Mutating an antibody against a cyanobacterial DUF4326 protein

The starting design is an antibody Fv that sits against a mostly helical face of a DUF4326 domain-containing protein from Cyanophyceae. All structures and effects here are computer predictions, judged at the binding interface rather than measured.

Target: MNLQLMNGKVTGFVGKNKIYIGRENRRYQLAPSPLANPYVIGRDGNRTEIIAKYRLWLWHNIQHWQKTRELNPVIEELLNICERLSQGQSLIFTCWCSPKACHGEVLIRCVHWMMQQDFTS

Starting design: VH: EVQLVESGGVVVQPGGSLRLSCAASGFTFDDYLMSWVRQAPGKGLEWVSLIFGSGKDIYYADSVKGRFTISRDNSKNSLYLQMSSLRAEDTALYYCASGYFDVTINTPGTNDVWGKGTTVTVSS VL: DIQMTQSPSSLSASVGDRVTITCQASQVIFFNLNWYQQKPGKAPKLLIYDATNSQTGVPSRFSGSGSGTDFTFTISSLQPEDIATYYCQQGFSFVPTFGPGTKVDIK

Here is the predicted structure of the unmutated complex.
Amino acid sequence: MNLQLMNGKVTGFVGKNKIYIGRENRRYQLAPSPLANPYVIGRDGNRTEIIAKYRLWLWHNIQHWQKTRELNPVIEELLNICERLSQGQSLIFTCWCSPKACHGEVLIRCVHWMMQQDFTS
Amino acid sequence: EVQLVESGGVVVQPGGSLRLSCAASGFTFDDYLMSWVRQAPGKGLEWVSLIFGSGKDIYYADSVKGRFTISRDNSKNSLYLQMSSLRAEDTALYYCASGYFDVTINTPGTNDVWGKGTTVTVSS
Amino acid sequence: DIQMTQSPSSLSASVGDRVTITCQASQVIFFNLNWYQQKPGKAPKLLIYDATNSQTGVPSRFSGSGSGTDFTFTISSLQPEDIATYYCQQGFSFVPTFGPGTKVDIK
């Protein structure tokens, strides 16, 4: 599995094998990602706290899908990412915050775990 | 040097009240969620409560909900546990704990800094 | 709340033995599991976080594996200083819970 997290200001946000994972940004013409952190620094806590909240939020989406098989944009994007990686693609998540900690680190761990699972059942 | 020092544990009667304190030093206290964890004599670890850095996000174990109140004073680098309606089963060594070492492990239940604990005994 | 169980409740082994402790969650917690060591009279010490990651300064003989609901903690070669009680603990929710602990002794 080849999956990286890079700051889009450094590598560009869009391109072959790049997946933007941030919020809407009209200046850069970026649509909001379903994988964006719904928690905001200040409003919802400091950086560390909103990453903790994102971690729980993401896992609860996956858990809900495992119990109900109801698709939503979060699950659809995760499954698409897993399928592309299983086909041998190398992917780059692009965000705004690297090298500072961000939700992209949680996403990489989540995708790694999902790639180890049997999704056929 | 990173330290957490608990205080305030005493013998108290059932139905009584008690306030525990935890003094933190050697790290940026405001950044980290803090927890209280207790251990009854000869028993295992039981998580009691946690509080996020802002002081606004607070969670309790069902066994203490409504009787205990966690709070923090970030200006004094201090964590508190106000205990009321104390019961015999609240008898335990109470630890203060934090996820200091790495901001990515500063999540609920991941605690790499612990105090030595303060003992609360609820006895008639 | 998420219930955590551990097996065995206690064990006795010789120095140099491989020791294995298992932990099971009452629901899927993915990899959100920590392992703590508590020596008699001491505060708990975090050894393994997120199921498999060793905390800084933890000897290489300690390891964790598993995900989902079933987790394993291994001491590859038991040492006299490893006499302790070992706890698993889920960090999946904002109401973290511990397993009952596994007491490890030397024969």

Residues are numbered sequentially along each chain, without an antibody numbering scheme. The heavy-chain loops meet target Thr48, Glu49, Lys53 and Glu105. The light-chain loops lay phenylalanines over target Leu56, Trp59 and Trp113, and set polar groups against Arg55 and Arg109. Each design is made from, and compared with, the best design so far.

Q: Heavy-chain Gly53 makes a backbone hydrogen bond to target Glu49, and heavy-chain Val103 rests against Thr48. How does G53R+V103E alter recognition of the target?

A: Predicted recognition worsens sharply. No reliable binding arrangement emerges, so contacts cannot explain the result. Either larger, charged side chain may be hard to accommodate.

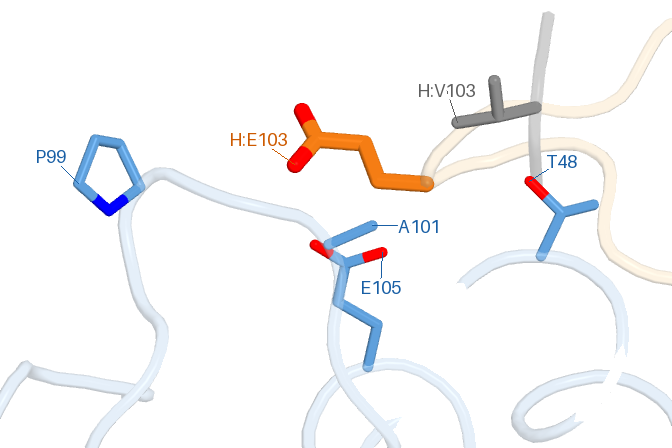
Heavy-chain V103E overlaid on the earlier pose near target Thr48 and Glu105, with the old side chain gray, the new one orange and target residues blue. Each close-up shows one of several predicted models, with close polar atoms joined by dashes; some don't hold up in repeat predictions, and the text doesn't count them.

Q: Heavy-chain Asn106 lies against target Thr48, while light-chain Phe30 covers Trp59, Ile62, Gln63 and Trp113. How does N106F+F30S fare?

A: It is predicted to fare worse. The new phenylalanine makes a backbone hydrogen bond to target Arg55, but the serine keeps only the tryptophan contacts. Lost nonpolar coverage is a plausible cause, though either mutation could contribute.

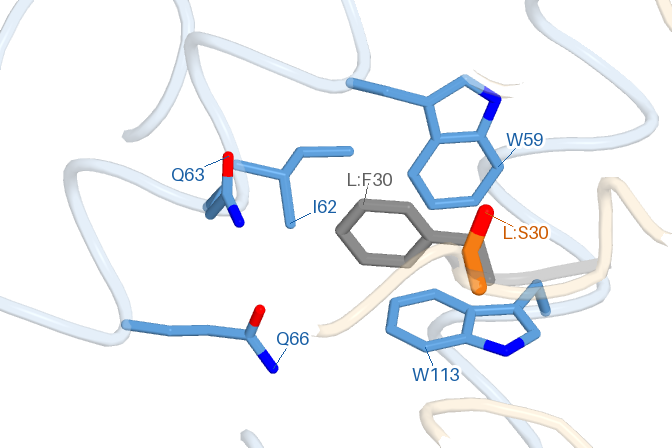
Light-chain F30S with target Trp59, Ile62, Gln63 and Trp113.

Q: Light-chain Gln27 just grazes target Gln63. Any binding penalty from Q27L?

A: None is predicted, and no bonus either. Leucine grazes the same residue, suggesting that this position at the rim contributes little.

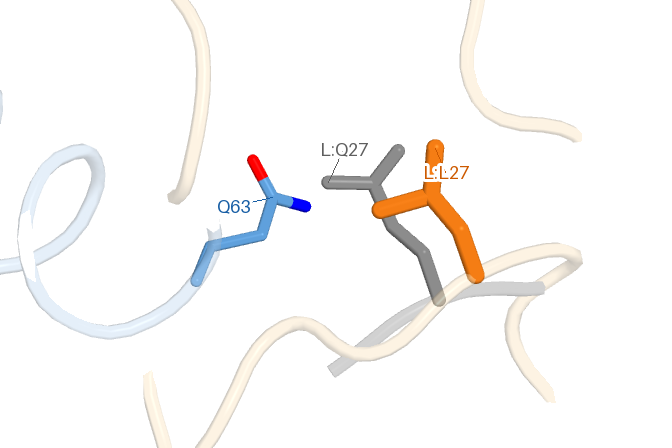
Light-chain Q27L beside target Gln63.

Q: Heavy-chain Asp31 brushes target Asn46 and Thr48, and light-chain Phe31 lies against Trp59, Arg109 and Trp113. Should I expect D31S+F31E to leave binding intact?

A: Yes, predicted binding is about the same. The serine still brushes Asn46, while the glutamate trades the ring's contacts for a salt bridge with target Arg109. That charge pairing may offset the lost packing.

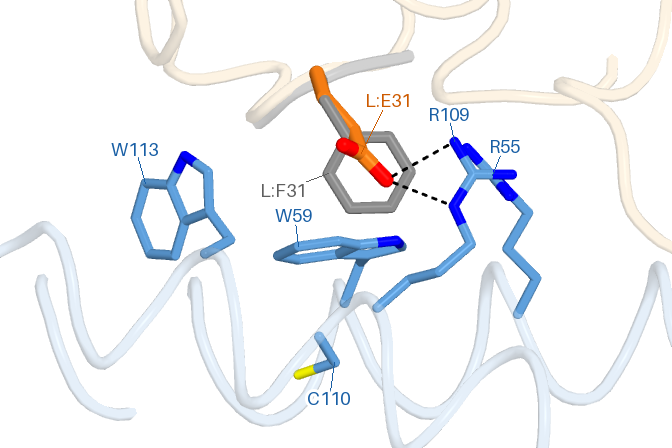
Light-chain F31E with target Trp59, Arg109 and Trp113.

Q: Heavy-chain Phe52 leans on target Glu49, and light-chain Asp50 forms salt bridges with Arg55 and Arg109. With F52I+D50P, would the complex be more or less stable?

A: Less stable, in the prediction. Isoleucine still meets Glu49, but proline cannot pair with the arginines. Losing those bridges is a likely cost, although it is not tested separately.

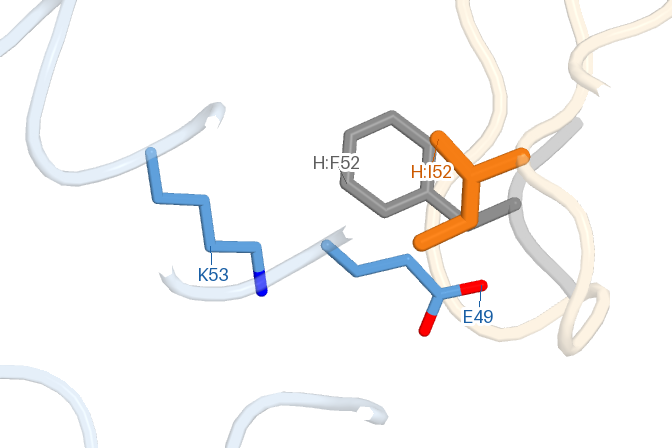
Heavy-chain F52I with target Glu49 and Lys53.

Q: Heavy-chain Asn106 contacts target Thr48, and heavy-chain Thr107 skims Arg55. Is N106S+T107H a stronger or weaker binder?

A: It is predicted to be stronger and becomes the best design so far. Both new residues only skim Arg55, which explains little. Heavy-chain Lys56 gains a hydrogen bond to the backbone of target Gly42, so the benefit may be indirect.

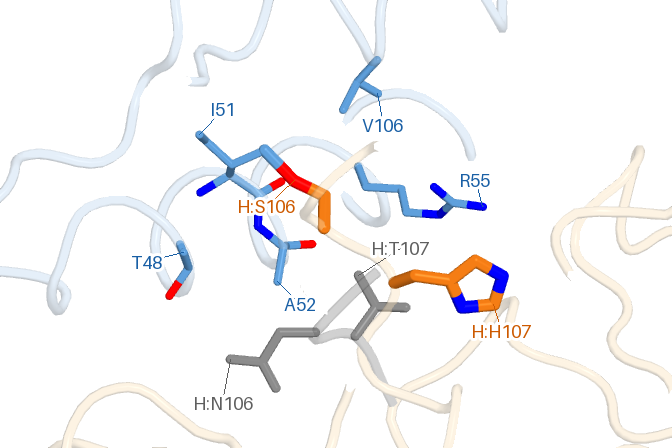
Heavy-chain N106S+T107H near target Thr48 and Arg55, with the old binder overlaid on the new pose.

Q: Heavy-chain Phe52 now sits against target Glu49 and Lys53. What does F52Y do to recognition?

A: Modelled recognition becomes much worse. Tyrosine keeps those neighbours and some contacts appear elsewhere, but heavy-chain Ser54 and Lys56 lose their hydrogen bonds to target Glu49 and Gly42, and light-chain Phe92 leaves Leu56. The added hydroxyl seems to shift how the antibody sits.

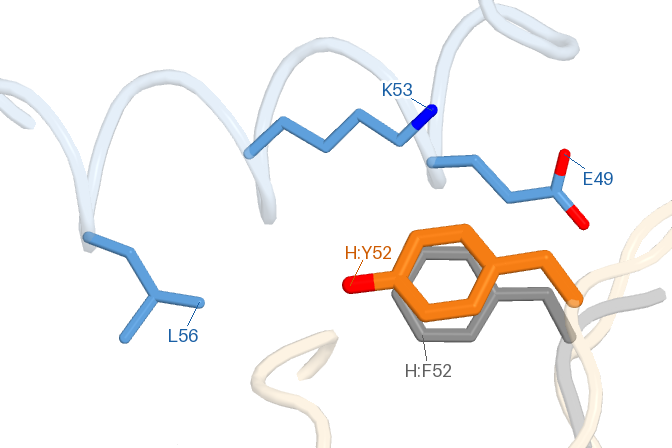
Heavy-chain F52Y with target Glu49, Lys53 and Leu56.

Q: Heavy-chain Gly53 bonds through its backbone to target Glu49. How does G53E compare with the best design so far?

A: It fares far worse in the prediction. The glutamate reaches target Thr48 but puts a negative charge near Glu49, and the Gly53 and Lys56 hydrogen bonds disappear. Repulsion may contribute, but the arginine-containing design also does badly, suggesting a need for glycine's small size or flexibility.

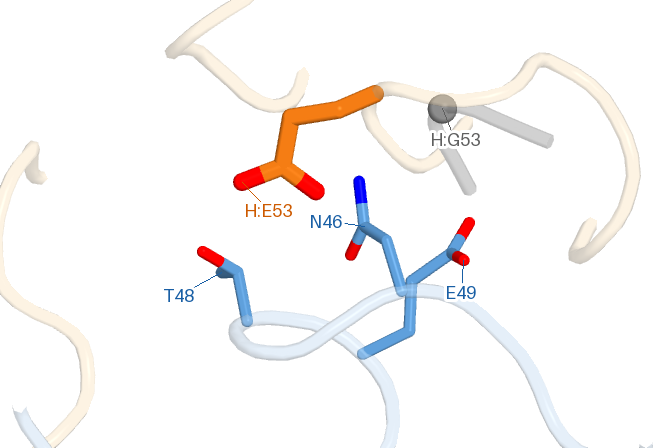
Heavy-chain G53E with target Asn46, Thr48 and Glu49.

Q: Heavy-chain Asp57 forms a salt bridge with target Lys53, and heavy-chain Ser106 lightly touches Arg55. Does D57V+S106F carry a binding penalty?

A: Yes, a penalty is predicted. Valine lies against target Glu49 and Lys53 but cannot hydrogen bond to them through its side chain, and phenylalanine only grazes Arg55 and Arg109. Heavy-chain Lys56 again loses its bond. Missing polar contacts may be responsible, though the two mutations cannot be separated.

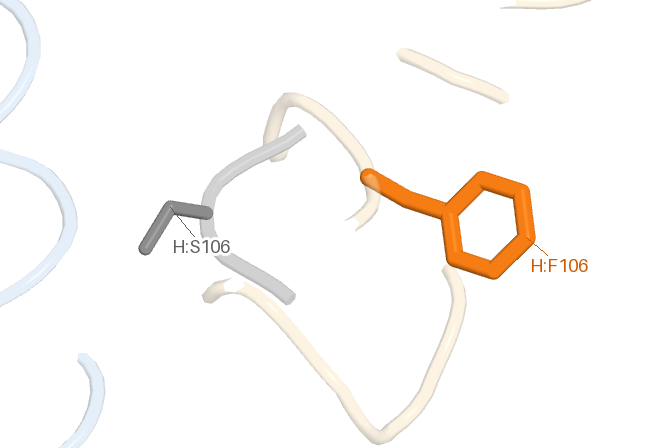
Heavy-chain S106F, with the old binder overlaid on the new pose and no target residue close enough to draw.

Q: Light-chain Asn32 hydrogen bonds to target Arg55, and light-chain Phe92 nestles against Leu56, Trp59 and His60. Should I expect N32W+F92D to change binding?

A: Yes, for the worse, by prediction. The new tryptophan covers target Arg55, Leu56 and Trp59, while the aspartate keeps only Trp59, adding a hydrogen bond. Light-chain Phe30 and Phe31 also lose contacts. Tryptophan may crowd its neighbours, or aspartate may suit this largely nonpolar patch poorly.

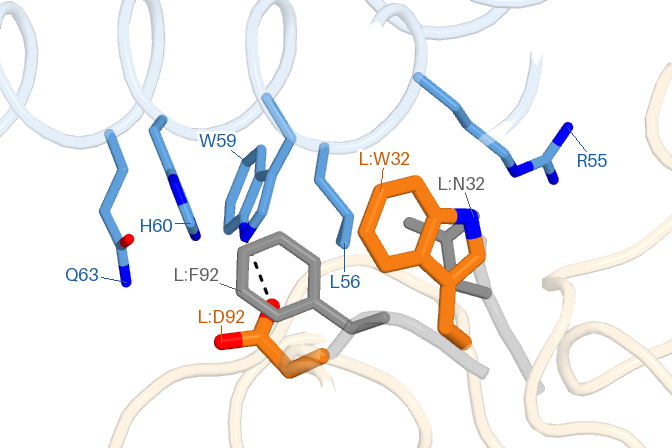
Light-chain N32W+F92D with target Arg55, Leu56, Trp59 and His60.

Q: Heavy-chain Phe52 contacts target Glu49 and Lys53, and light-chain Gln27 brushes Gln63. Would F52Y+Q27H make the complex more or less stable?

A: Much less stable, as modelled. Tyrosine keeps only Glu49, histidine finds no lasting contact, and light-chain Phe92 again leaves target Leu56. Since F52Y alone is also very costly, it is the likelier cause.

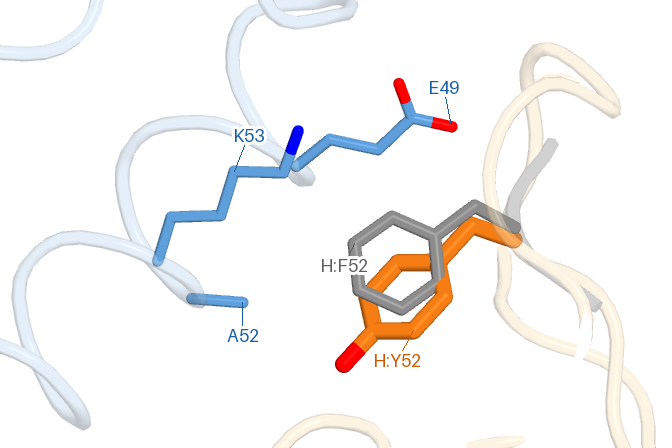
Heavy-chain F52Y with target Glu49, Ala52 and Lys53.

Q: Heavy-chain Asp30 and Asp31 both graze target Asn46, with Asp31 also near Thr48. Does D30S+D31E bind more strongly or more weakly?

A: Neither, as predicted binding is about on par. The new residues make backbone hydrogen bonds to Asn46 and Thr48, while light-chain Phe94 loses target Lys53. Such bonds need no particular side chain, which may explain the tolerance.

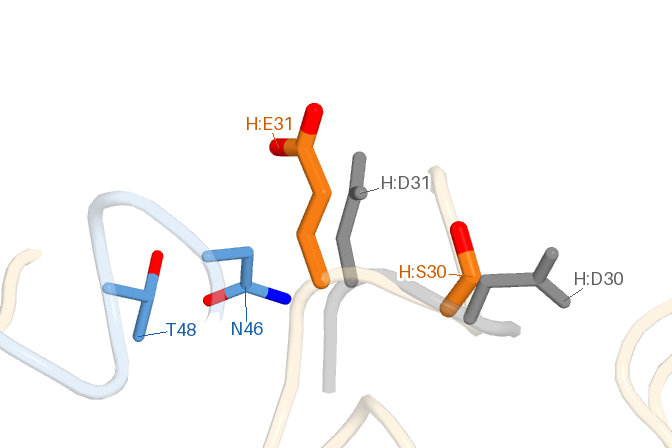
Heavy-chain D30S+D31E with target Asn46 and Thr48.

Q: Light-chain Phe31 meets target Trp59, Arg109 and Trp113, and light-chain Phe94 covers Ala52, Lys53 and Leu56. How does F31W+F94E alter recognition?

A: Predicted recognition worsens greatly. The tryptophan adds target Cys110, but the glutamate keeps only Leu56 and makes no salt bridge with Lys53. Light-chain Phe92 loses Leu56, and heavy-chain Lys56 loses its bond. Removing the Phe94 ring plausibly loosens the interface, although the bulkier tryptophan could also be responsible.

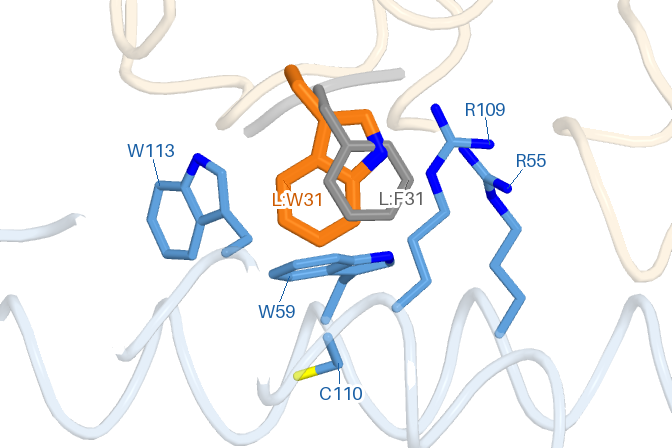
Light-chain F31W with target Trp59, Arg109, Cys110 and Trp113.

Q: Light-chain Asn32 hydrogen bonds to target Arg55. How does N32F fare?

A: It is predicted to fare better and is carried forward. The ring lies against target Arg55 and Trp59, and light-chain Phe92 gains Gln63. Aromatic rings pack well against both arginine and tryptophan, which apparently outweighs the lost bond. The earlier tryptophan here was larger and came with the loss of Phe92.

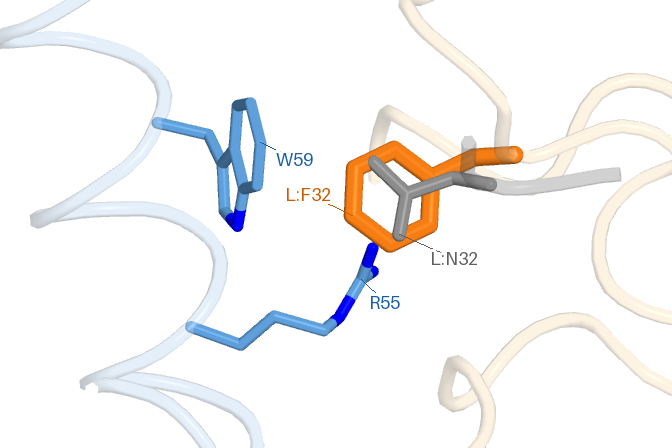
Light-chain N32F with target Arg55 and Trp59.

Q: Heavy-chain Asp57 pairs with target Lys53, while light-chain Asn53 has no lasting target contact. Any binding penalty from D57T+N53S?

A: None; the prediction is a bonus, and both mutations are kept. Threonine hydrogen bonds to target Glu49 and Lys53, while the serine stays clear of the target. Heavy-chain Gly53 and Thr104 lose their hydrogen bonds. A neutral hydroxyl can serve both charges, as valine cannot, so threonine is the likelier contributor, though it is not tested alone.

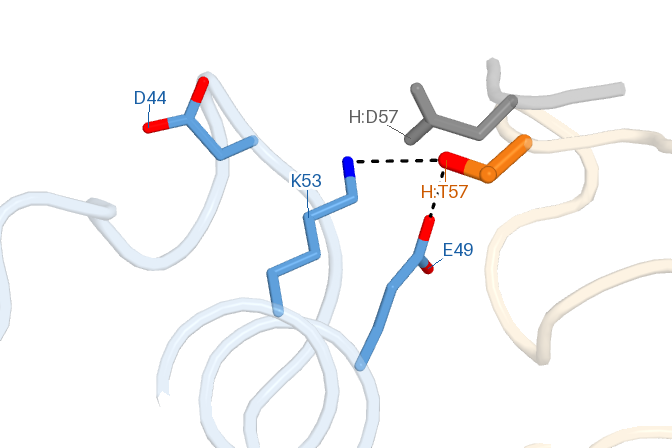
Heavy-chain D57T with target Glu49 and Lys53.

Q: Heavy-chain Thr104 now only skims target Glu105. Should I expect T104Y to leave binding intact, or change it?

A: Expect it to stay about intact. Tyrosine makes no persistent target contact, so there is probably little to gain or lose. Threonine stays.

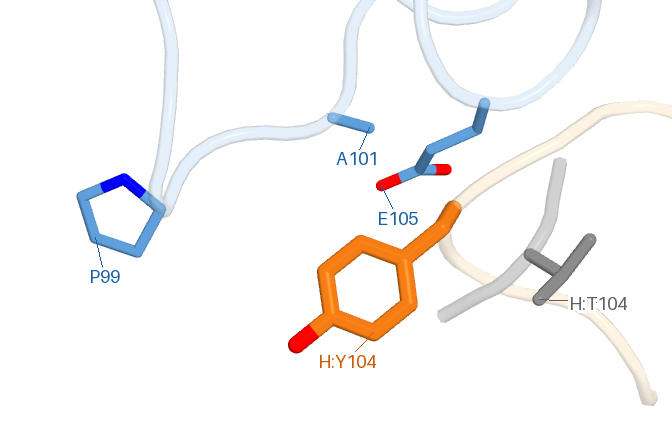
Heavy-chain T104Y near target Pro99, Ala101 and Glu105.

Q: Light-chain Phe92 contacts target Leu56, Trp59 and His60, and its backbone bonds to Arg55. With F92S, would the complex be more or less stable?

A: Far less stable, the prediction says. Serine merely brushes Arg55 and Leu56, and heavy-chain Asp30, Asp31 and Ser54 lose backbone hydrogen bonds to the target. This single mutation suggests that the ring steadies the whole interface.

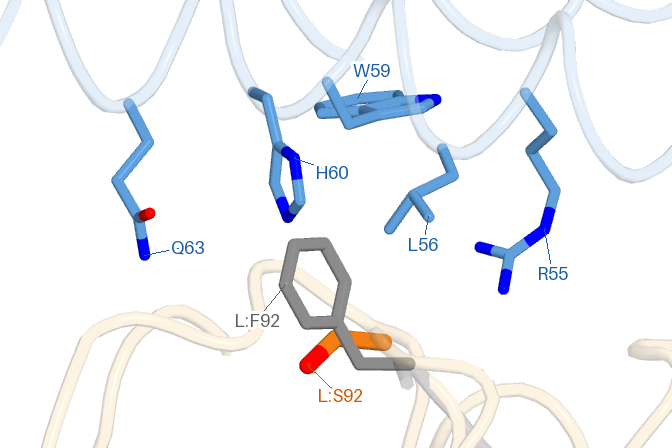
Light-chain F92S with target Arg55, Leu56, Trp59 and His60.

The best design overall carries heavy-chain D57T+N106S+T107H and light-chain N32F+N53S. It has a confidently modelled interface and is predicted to bind far better than the start.

Final design: VH: EVQLVESGGVVVQPGGSLRLSCAASGFTFDDYLMSWVRQAPGKGLEWVSLIFGSGKTIYYADSVKGRFTISRDNSKNSLYLQMSSLRAEDTALYYCASGYFDVTISHPGTNDVWGKGTTVTVSS VL: DIQMTQSPSSLSASVGDRVTITCQASQVIFFFLNWYQQKPGKAPKLLIYDATSSQTGVPSRFSGSGSGTDFTFTISSLQPEDIATYYCQQGFSFVPTFGPGTKVDIK

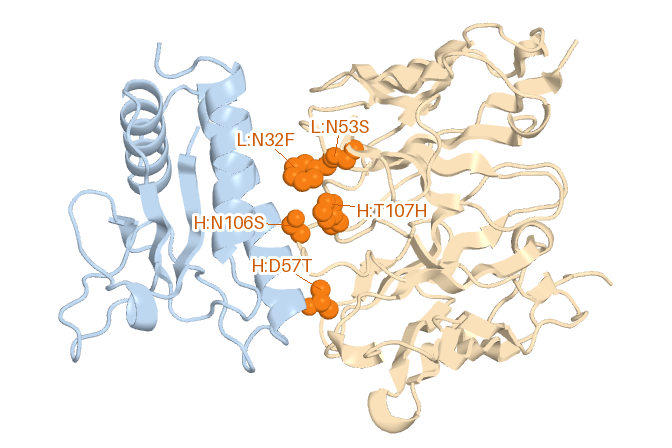
The final complex, with the target pale blue, the binder pale orange and side chains that differ from the start as orange spheres.

The predictions favor aromatic coverage of the target surface around Arg55, Leu56 and Trp59. Light-chain Phe92 and Phe32 have the clearest support, while the evidence for Phe30 and Phe94 comes from paired mutations. Light-chain position 31 can apparently hold either phenylalanine or a glutamate facing target Arg109, and Asp50 seems worth keeping.

Around target Glu49 and Lys53, they favor heavy-chain Phe52, Gly53 and a small hydroxyl side chain at 57, with Lys56 reaching the backbone of target Gly42. Heavy-chain Ser106 and His107 are favored together, for unclear reasons. Heavy-chain positions 30, 31 and 104 and light-chain 27 appear more forgiving.

The changes they disfavor most clearly are tyrosine at heavy-chain 52, a large charged residue at heavy-chain 53, and a small polar replacement for light-chain Phe92.